Interviewer: A lone phenylalanine sits among the aliphatic and polar side chains of this site, on a DUF4154 domain-containing protein from Thermaceae. The target reads: MRGGLRQWGALLAALAALAPGSLPARAQAPLPLGGDFRPHAQVLGREEEVQRFVAYRTQSLLLVGSTPPFGGLERLLAGKSLTVVTGEADRGALAWLQGARYSLRLLPGRVRGGFLLADDRYLIARQQERWLLLDHPPTVVAIKQQLLLALQGAGR

The starting design, a helical minibinder of 92 residues, reads: SKRKKRILKKIKKLDKKLRKFGKNNSSGKILRAILKFYLGEYHRRERERERDERLSEREKEREREADEAELEAIVNILEAILDLKEEKKKRR

Modelled complex:
Amino acid sequence: MRGGLRQWGALLAALAALAPGSLPARAQAPLPLGGDFRPHAQVLGREEEVQRFVAYRTQSLLLVGSTPPFGGLERLLAGKSLTVVTGEADRGALAWLQGARYSLRLLPGRVRGGFLLADDRYLIARQQERWLLLDHPPTVVAIKQQLLLALQGAGR
Amino acid sequence: SKRKKRILKKIKKLDKKLRKFGKNNSSGKILRAILKFYLGEYHRRERERERDERLSEREKEREREADEAELEAIVNILEAILDLKEEKKKRR
Repeated sequence: MRGGLRQWGALLAALAALAPGSLPARAQAPLPLGGDFRPHAQVLGREEEVQRFVAYRTQSLLLVGSTPPFGGLERLLAGKSLTVVTGEADRGALAWLQGARYSLRLLPGRVRGGFLLADDRYLIARQQERWLLLDHPPTVVAIKQQLLLALQGAGR
Repeated sequence: SKRKKRILKKIKKLDKKLRKFGKNNSSGKILRAILKFYLGEYHRRERERERDERLSEREKEREREADEAELEAIVNILEAILDLKEEKKKRR
């Protein structure tokens, strides 16, 4: 059980090295870890379960890729913000969001994805005919920061 | 299981790519740290499950499937992030 805390510390320390000026002196020092920072994952068997979670439990959405992990996401955006990070070559694949209000961030080429980050806490991904819902803020923040770094390099 | 075997093969390939990318790029080291974290959690849960005398075989199988789903999703996401970072590197 204790190995997860050390590995999590390595993850947090690695995150601390990424953002110039957002952490003291870009130190590689480990961030403090509580014993409560374990990932919690659920595998949801019905699409309506993930739709209800997004509809009622989330506010700020970031879609990576051009394909949503579940159908009907475009109808759940009332009262929410959506940012899409995808590839320049994937722009046409966003037709399903026609008429929706969202922020678009483009990277060169294609972005293979179709997963959703929410509220710097949740990750939602499709697993065949099921849906992974991961609740782990440090992982979500790490992934988001890697996307932001890639966008900075692309001039966006 | 066959799914576990497939996932571990993907992890081996991904780890090799991340090591190469990370030699000259701190993002590769970060992505590799995430991979190692979730692989470590997977093995830790596997060991704990093997020792837990309170779980039925059906409960153990259910937990195994959820752990495999988590690990595979992380691997697929890290592959996607690496792919987009490799495209950026080639262009500039």

Designer: Every structure and binding effect we discuss comes from computation rather than experiment. Swaps are always in the binder, and the starting design is the current lead until something beats it.

Interviewer: Does Tyr38→Phe + Lys85→Asn give better predicted affinity?

Designer: Tyr38, in helix 2, rests against target Pro39 and hydrogen-bonds to Thr139; Lys85, in helix 3, hydrogen-bonds to target Gln146. Predicted affinity is far poorer, with no reliable bound arrangement. Lost hydrogen bonds may explain it, but neither swap can be blamed alone.

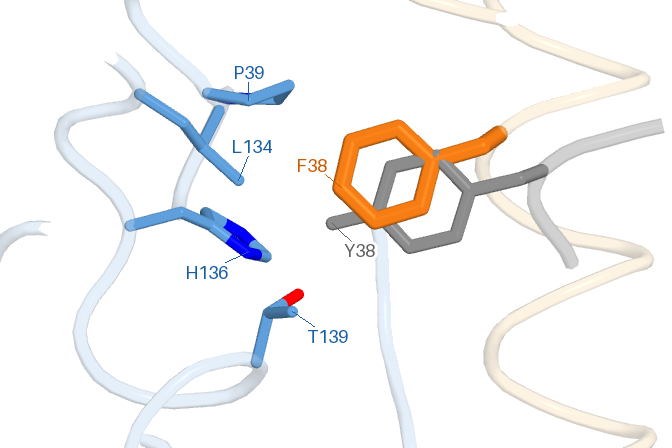
Tyr38→Phe, with the old side chain gray, the new one orange, and target Pro39, Leu134, His136 and Thr139 blue. Throughout, dashed lines are the polar contacts of just the one model drawn; the text follows the consensus of the predictions, so the two can differ.

Interviewer: Is Ile74→Leu expected to improve binding, or be a liability?

Designer: Ile74, in helix 3, only grazes target Leu134. The swap is a severe predicted liability, leaving the binder's placement uncertain. That slight contact doesn't explain it.

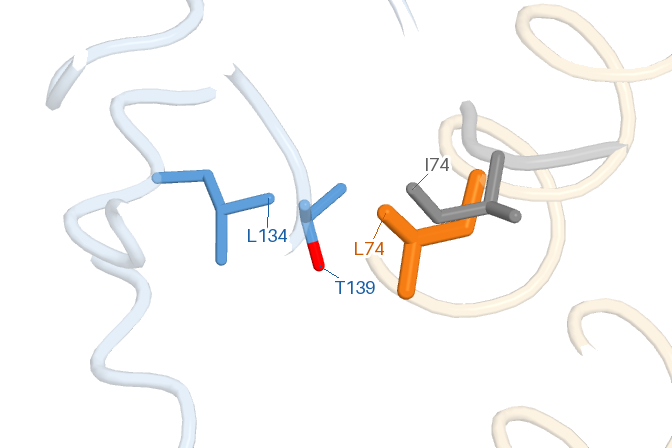
Ile74→Leu overlaid on the earlier pose, near target Leu134 and Thr139.

Interviewer: Might Glu48→Thr weaken predicted binding?

Designer: Glu48, in helix 2, has no lasting target contact. Modelled binding is about equivalent. Threonine makes none either, and contacts gained elsewhere, including a salt bridge from binder Glu65 to target Arg130, bring no clear benefit.

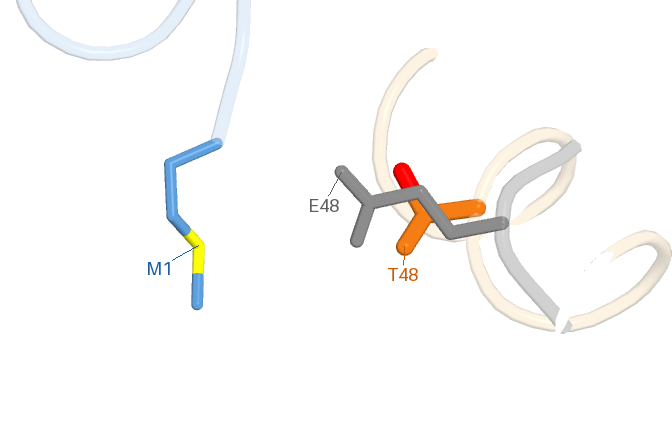
Glu48→Thr, shown with target Met1.

Interviewer: Does Leu84→Lys beat the current lead's predicted affinity?

Designer: Leu84, in helix 3, nestles against target Leu107 and Val111. No, computed affinity is far poorer, and no dependable complex emerges. Burying a charge in that greasy patch is probably costly.

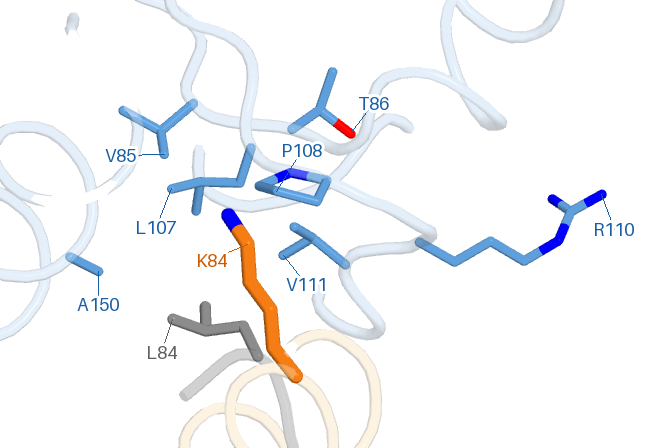
Leu84→Lys overlaid on the earlier pose, near target Leu107, Pro108, Val111 and Ala150.

Interviewer: Is Ala69→Glu a help or a liability?

Designer: Ala69, in helix 3, brushes target Gln127. The swap is predicted to be neutral. Glutamate reaches target Val43 and forms a salt bridge with Arg130, but the cost of shedding its water may cancel the gain.

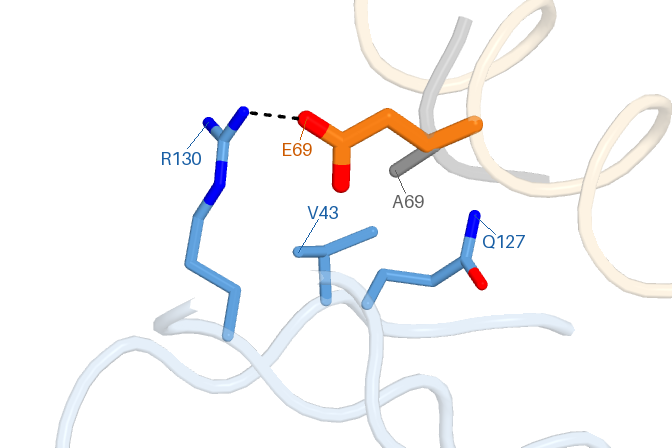
Ala69→Glu beside target Val43, Gln127 and Arg130.

Interviewer: I wonder whether Tyr38→Ile makes a weaker binder in the predictions.

Designer: It replaces the ring lying against target Pro39 and Thr139. Yes, predicted binding is much weaker, without a trustworthy pose. Isoleucine is hydrophobic, but presumably can't replace tyrosine's reach and hydroxyl.

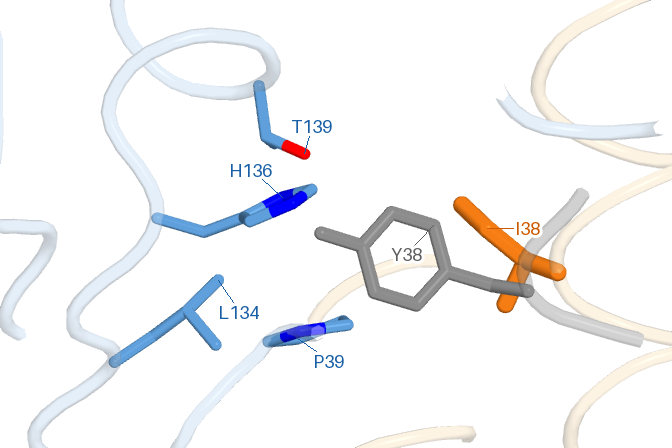
Tyr38→Ile overlaid on the earlier pose, near target Pro39, His136 and Thr139.

Interviewer: Does Ile74→Val give better modelled affinity?

Designer: This is the isoleucine skimming target Leu134. No, modelled affinity is far poorer. Valine keeps no stable target contact, and binder Lys85 loses a hydrogen bond to target Gln146. Since leucine also fares badly, isoleucine's exact shape may help seat the helix.

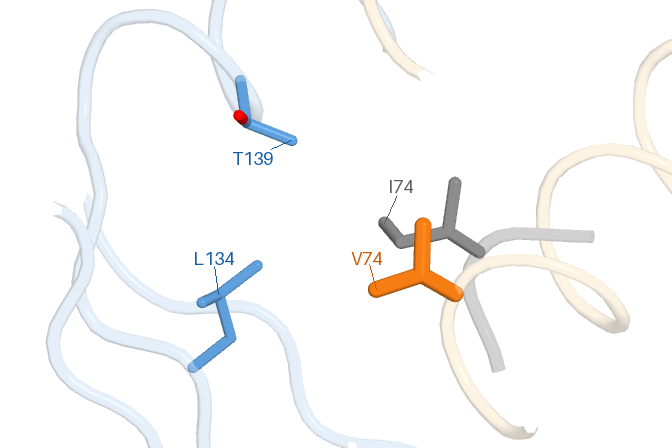
Ile74→Val with target Leu134 and Thr139.

Interviewer: Does Ile34→Lys help or hurt?

Designer: Ile34, in helix 2, lightly touches target Ala142. The swap hurts predicted binding badly, and the docking becomes uncertain. The contact alone explains little; perhaps these surroundings don't tolerate charge.

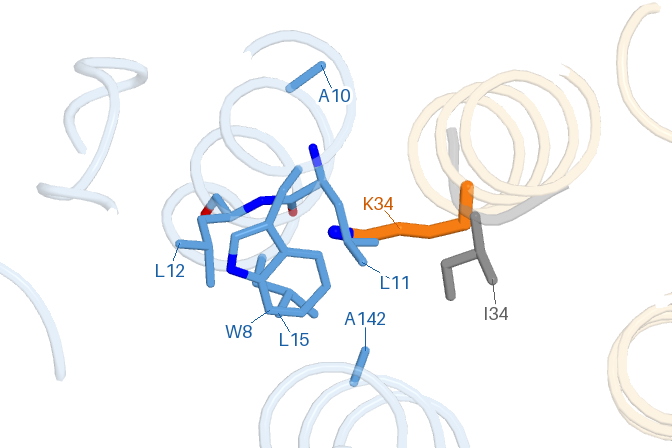
Ile34→Lys overlaid on the earlier pose, near target Trp8, Leu11, Leu15 and Ala142.

Interviewer: Would Tyr38→Met + Arg44→Thr weaken computed binding?

Designer: Tyr38 meets target Pro39 and Thr139, while Arg44, also in helix 2, touches target Met1 and lies near the like-charged target Arg38. Yes, computed binding is far weaker, with no settled placement. Losing tyrosine is a plausible cause, though the swaps aren't separated here.

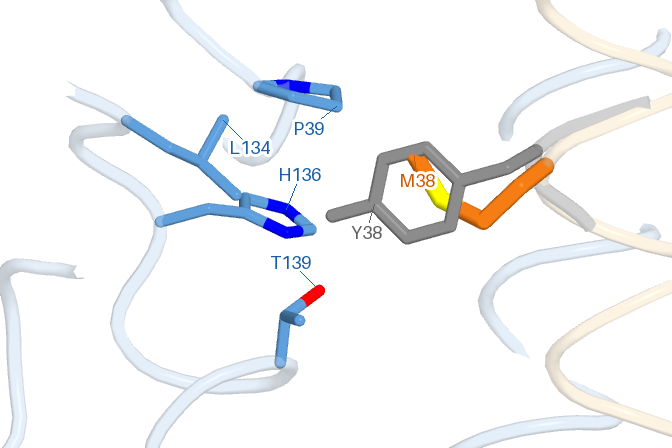
Tyr38→Met overlaid on the earlier pose, near target Pro39, His136 and Thr139.

Interviewer: Does Ile77→Leu raise predicted affinity?

Designer: Ile77, in helix 3, presses on that lone target phenylalanine, Phe115, and on Leu123. No, predicted affinity drops sharply, and the pose is unreliable. Leucine is the same size but branches differently, so this patch seems to select for shape.

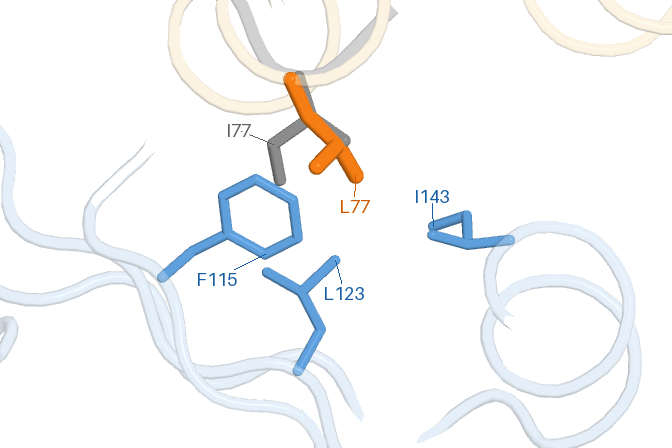
Ile77→Leu with target Phe115, Leu123 and Ile143.

Interviewer: Is Arg91→Glu an improvement or a liability?

Designer: Arg91, at the end of helix 3, leans on target Pro108. The prediction is neutral. Glutamate keeps that contact, suggesting that charge matters little here.

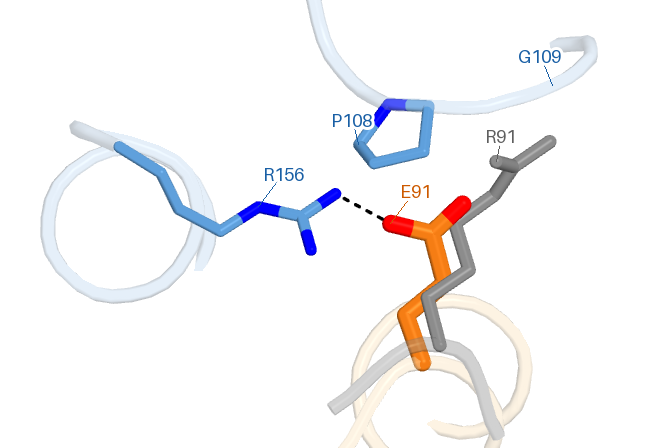
Arg91→Glu near target Pro108, Gly109 and Arg156.

Interviewer: Can you tell me whether Ser27→Asp weakens modelled binding?

Designer: Ser27, in helix 2, hydrogen-bonds to target Gln146. Yes, modelled binding is weaker. Aspartate merely grazes target Gln146 and Leu149. Unlike serine it cannot donate a side-chain hydrogen bond, and that loss probably outweighs contacts gained elsewhere.

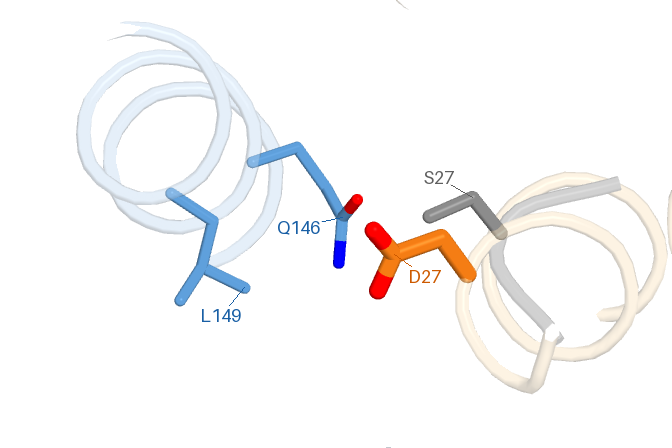
Ser27→Asp beside target Gln146 and Leu149.

Interviewer: Does Tyr38→Ser offer better predicted affinity than the current lead?

Designer: Tyrosine supplies packing against target Pro39 and a hydrogen bond to Thr139. No, predicted affinity is far poorer, with no convincing complex. Serine keeps a hydroxyl, but the position apparently needs one held out on a ring.

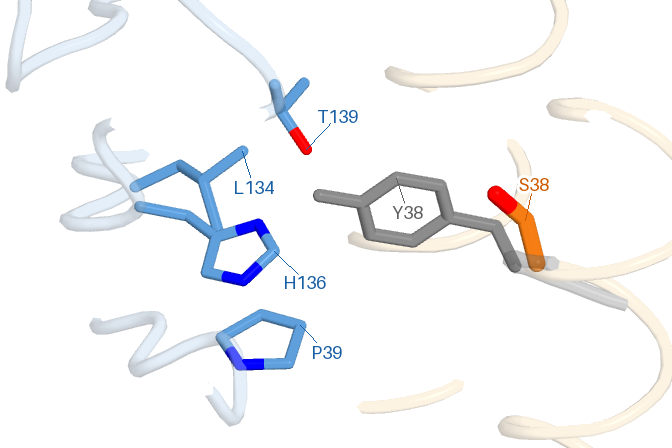
Tyr38→Ser overlaid on the earlier pose, near target Pro39, His136 and Thr139.

Interviewer: Is Arg44→Lys a benefit or a liability?

Designer: Arg44 touches target Met1, close to target Arg38. The swap is a predicted liability. Lysine loses the Met1 contact while keeping the charge repulsion, and binder Arg45 also nears target Arg38. Together these may outweigh new salt bridges elsewhere.

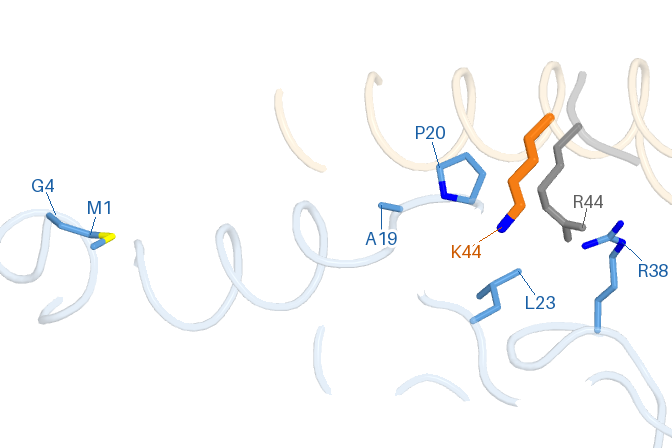
Arg44→Lys with target residues including Met1 and Arg38.

Interviewer: Might Ala80→Thr make predicted binding weaker?

Designer: Ala80, in helix 3, sits against target Arg112. Predicted binding is stronger, in fact, and this design becomes the current lead. Threonine only brushes target Val111 and Arg112, while binder Glu41 and Arg45 gain contacts with target Pro39. The local contacts don't explain the gain; the binder may settle slightly differently.

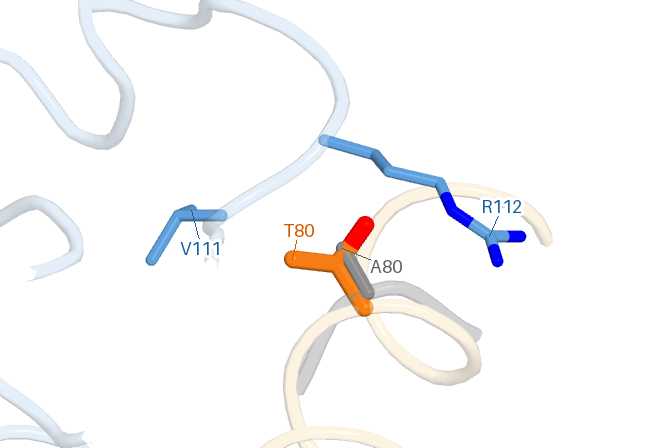
Ala80→Thr beside target Val111 and Arg112.

Interviewer: Does adding Lys88→Leu give better computed affinity than that lead?

Designer: Lys88, in helix 3, lies against target Gly153. Yes, computed affinity is better, so the swap joins Thr80 in the current lead. Leucine contacts target Pro108, Ala150 and Ala154, a nonpolar patch that likely suits it better than a charged side chain.

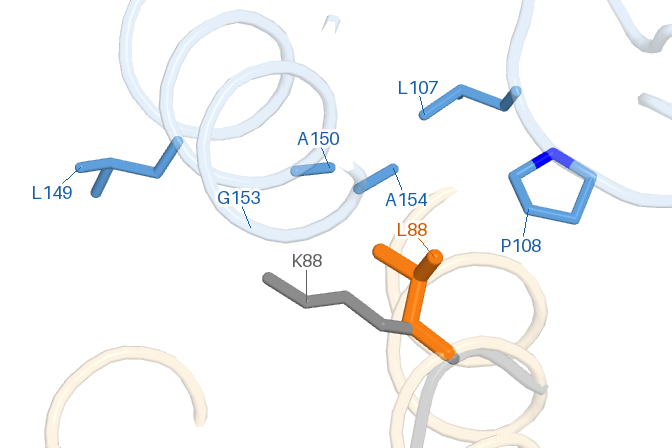
Lys88→Leu near target Pro108, Ala150, Gly153 and Ala154.

Interviewer: Does Lys17→Arg + Ala69→Val improve predicted binding, or is it a liability?

Designer: Lys17, in helix 1, has no persistent target contact; Ala69 now skims target Val43, Gln127 and Leu132. The pair improves predicted binding, and both are kept. Arg17 still makes no lasting contact, while Val69 fits against target Val43, Gln127 and Arg130. Binder Ala66, Glu72 and Ala73 gain contacts, though Arg3 and Ile77 lose some. Snugger packing around valine is plausible, but neither swap earns the credit alone.

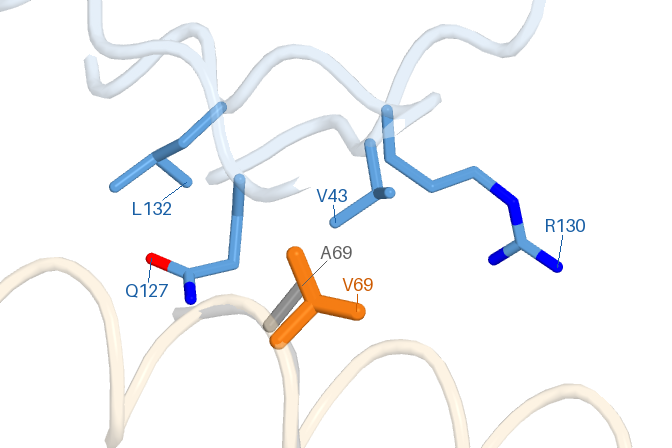
Ala69→Val among target Val43, Gln127, Arg130 and Leu132.

Interviewer: Which design is best overall?

Designer: The one carrying Lys17→Arg + Ala69→Val + Ala80→Thr + Lys88→Leu. It is predicted to bind far better than the start, with a confidently modelled interface. It reads: SKRKKRILKKIKKLDKRLRKFGKNNSSGKILRAILKFYLGEYHRRERERERDERLSEREKEREREADEVELEAIVNILETILDLKEELKKRR

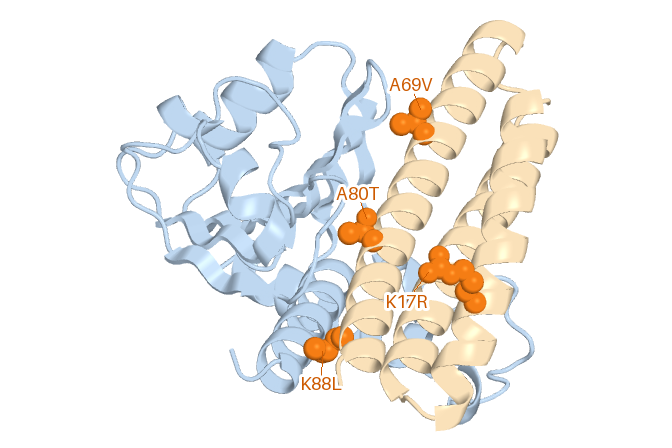
The whole final complex, with the target pale blue, the binder pale orange and the changed side chains as orange spheres.

Interviewer: What does this target want from a binder?

Designer: The predictions favor a closely fitted hydrophobic face on helix 3: isoleucine at 74, Ile77 against target Phe115 and Leu123, Leu84 against target Leu107 and Val111, and Leu88 against target Pro108 and the nearby alanines. They favor threonine at 80, which in the final complex hydrogen-bonds to the backbone of target Arg112. Valine fits at 69, though its evidence is shared with binder Arg17.

On helix 2, they favor Tyr38, whose ring meets target Pro39 and Leu134 and whose hydrogen bonds reach His136 and Thr139, and arginine over lysine at 44. Binder Ser27 and Lys85 supply hydrogen bonds to target Gln146, although Lys85 is never changed alone.

They disfavor lysine at 34 or 84, aspartate at 27, replacing Tyr38, and even conservative swaps at 74 or 77. Positions 48 and 91 look more forgiving, and an added salt bridge alone doesn't promise better predicted binding.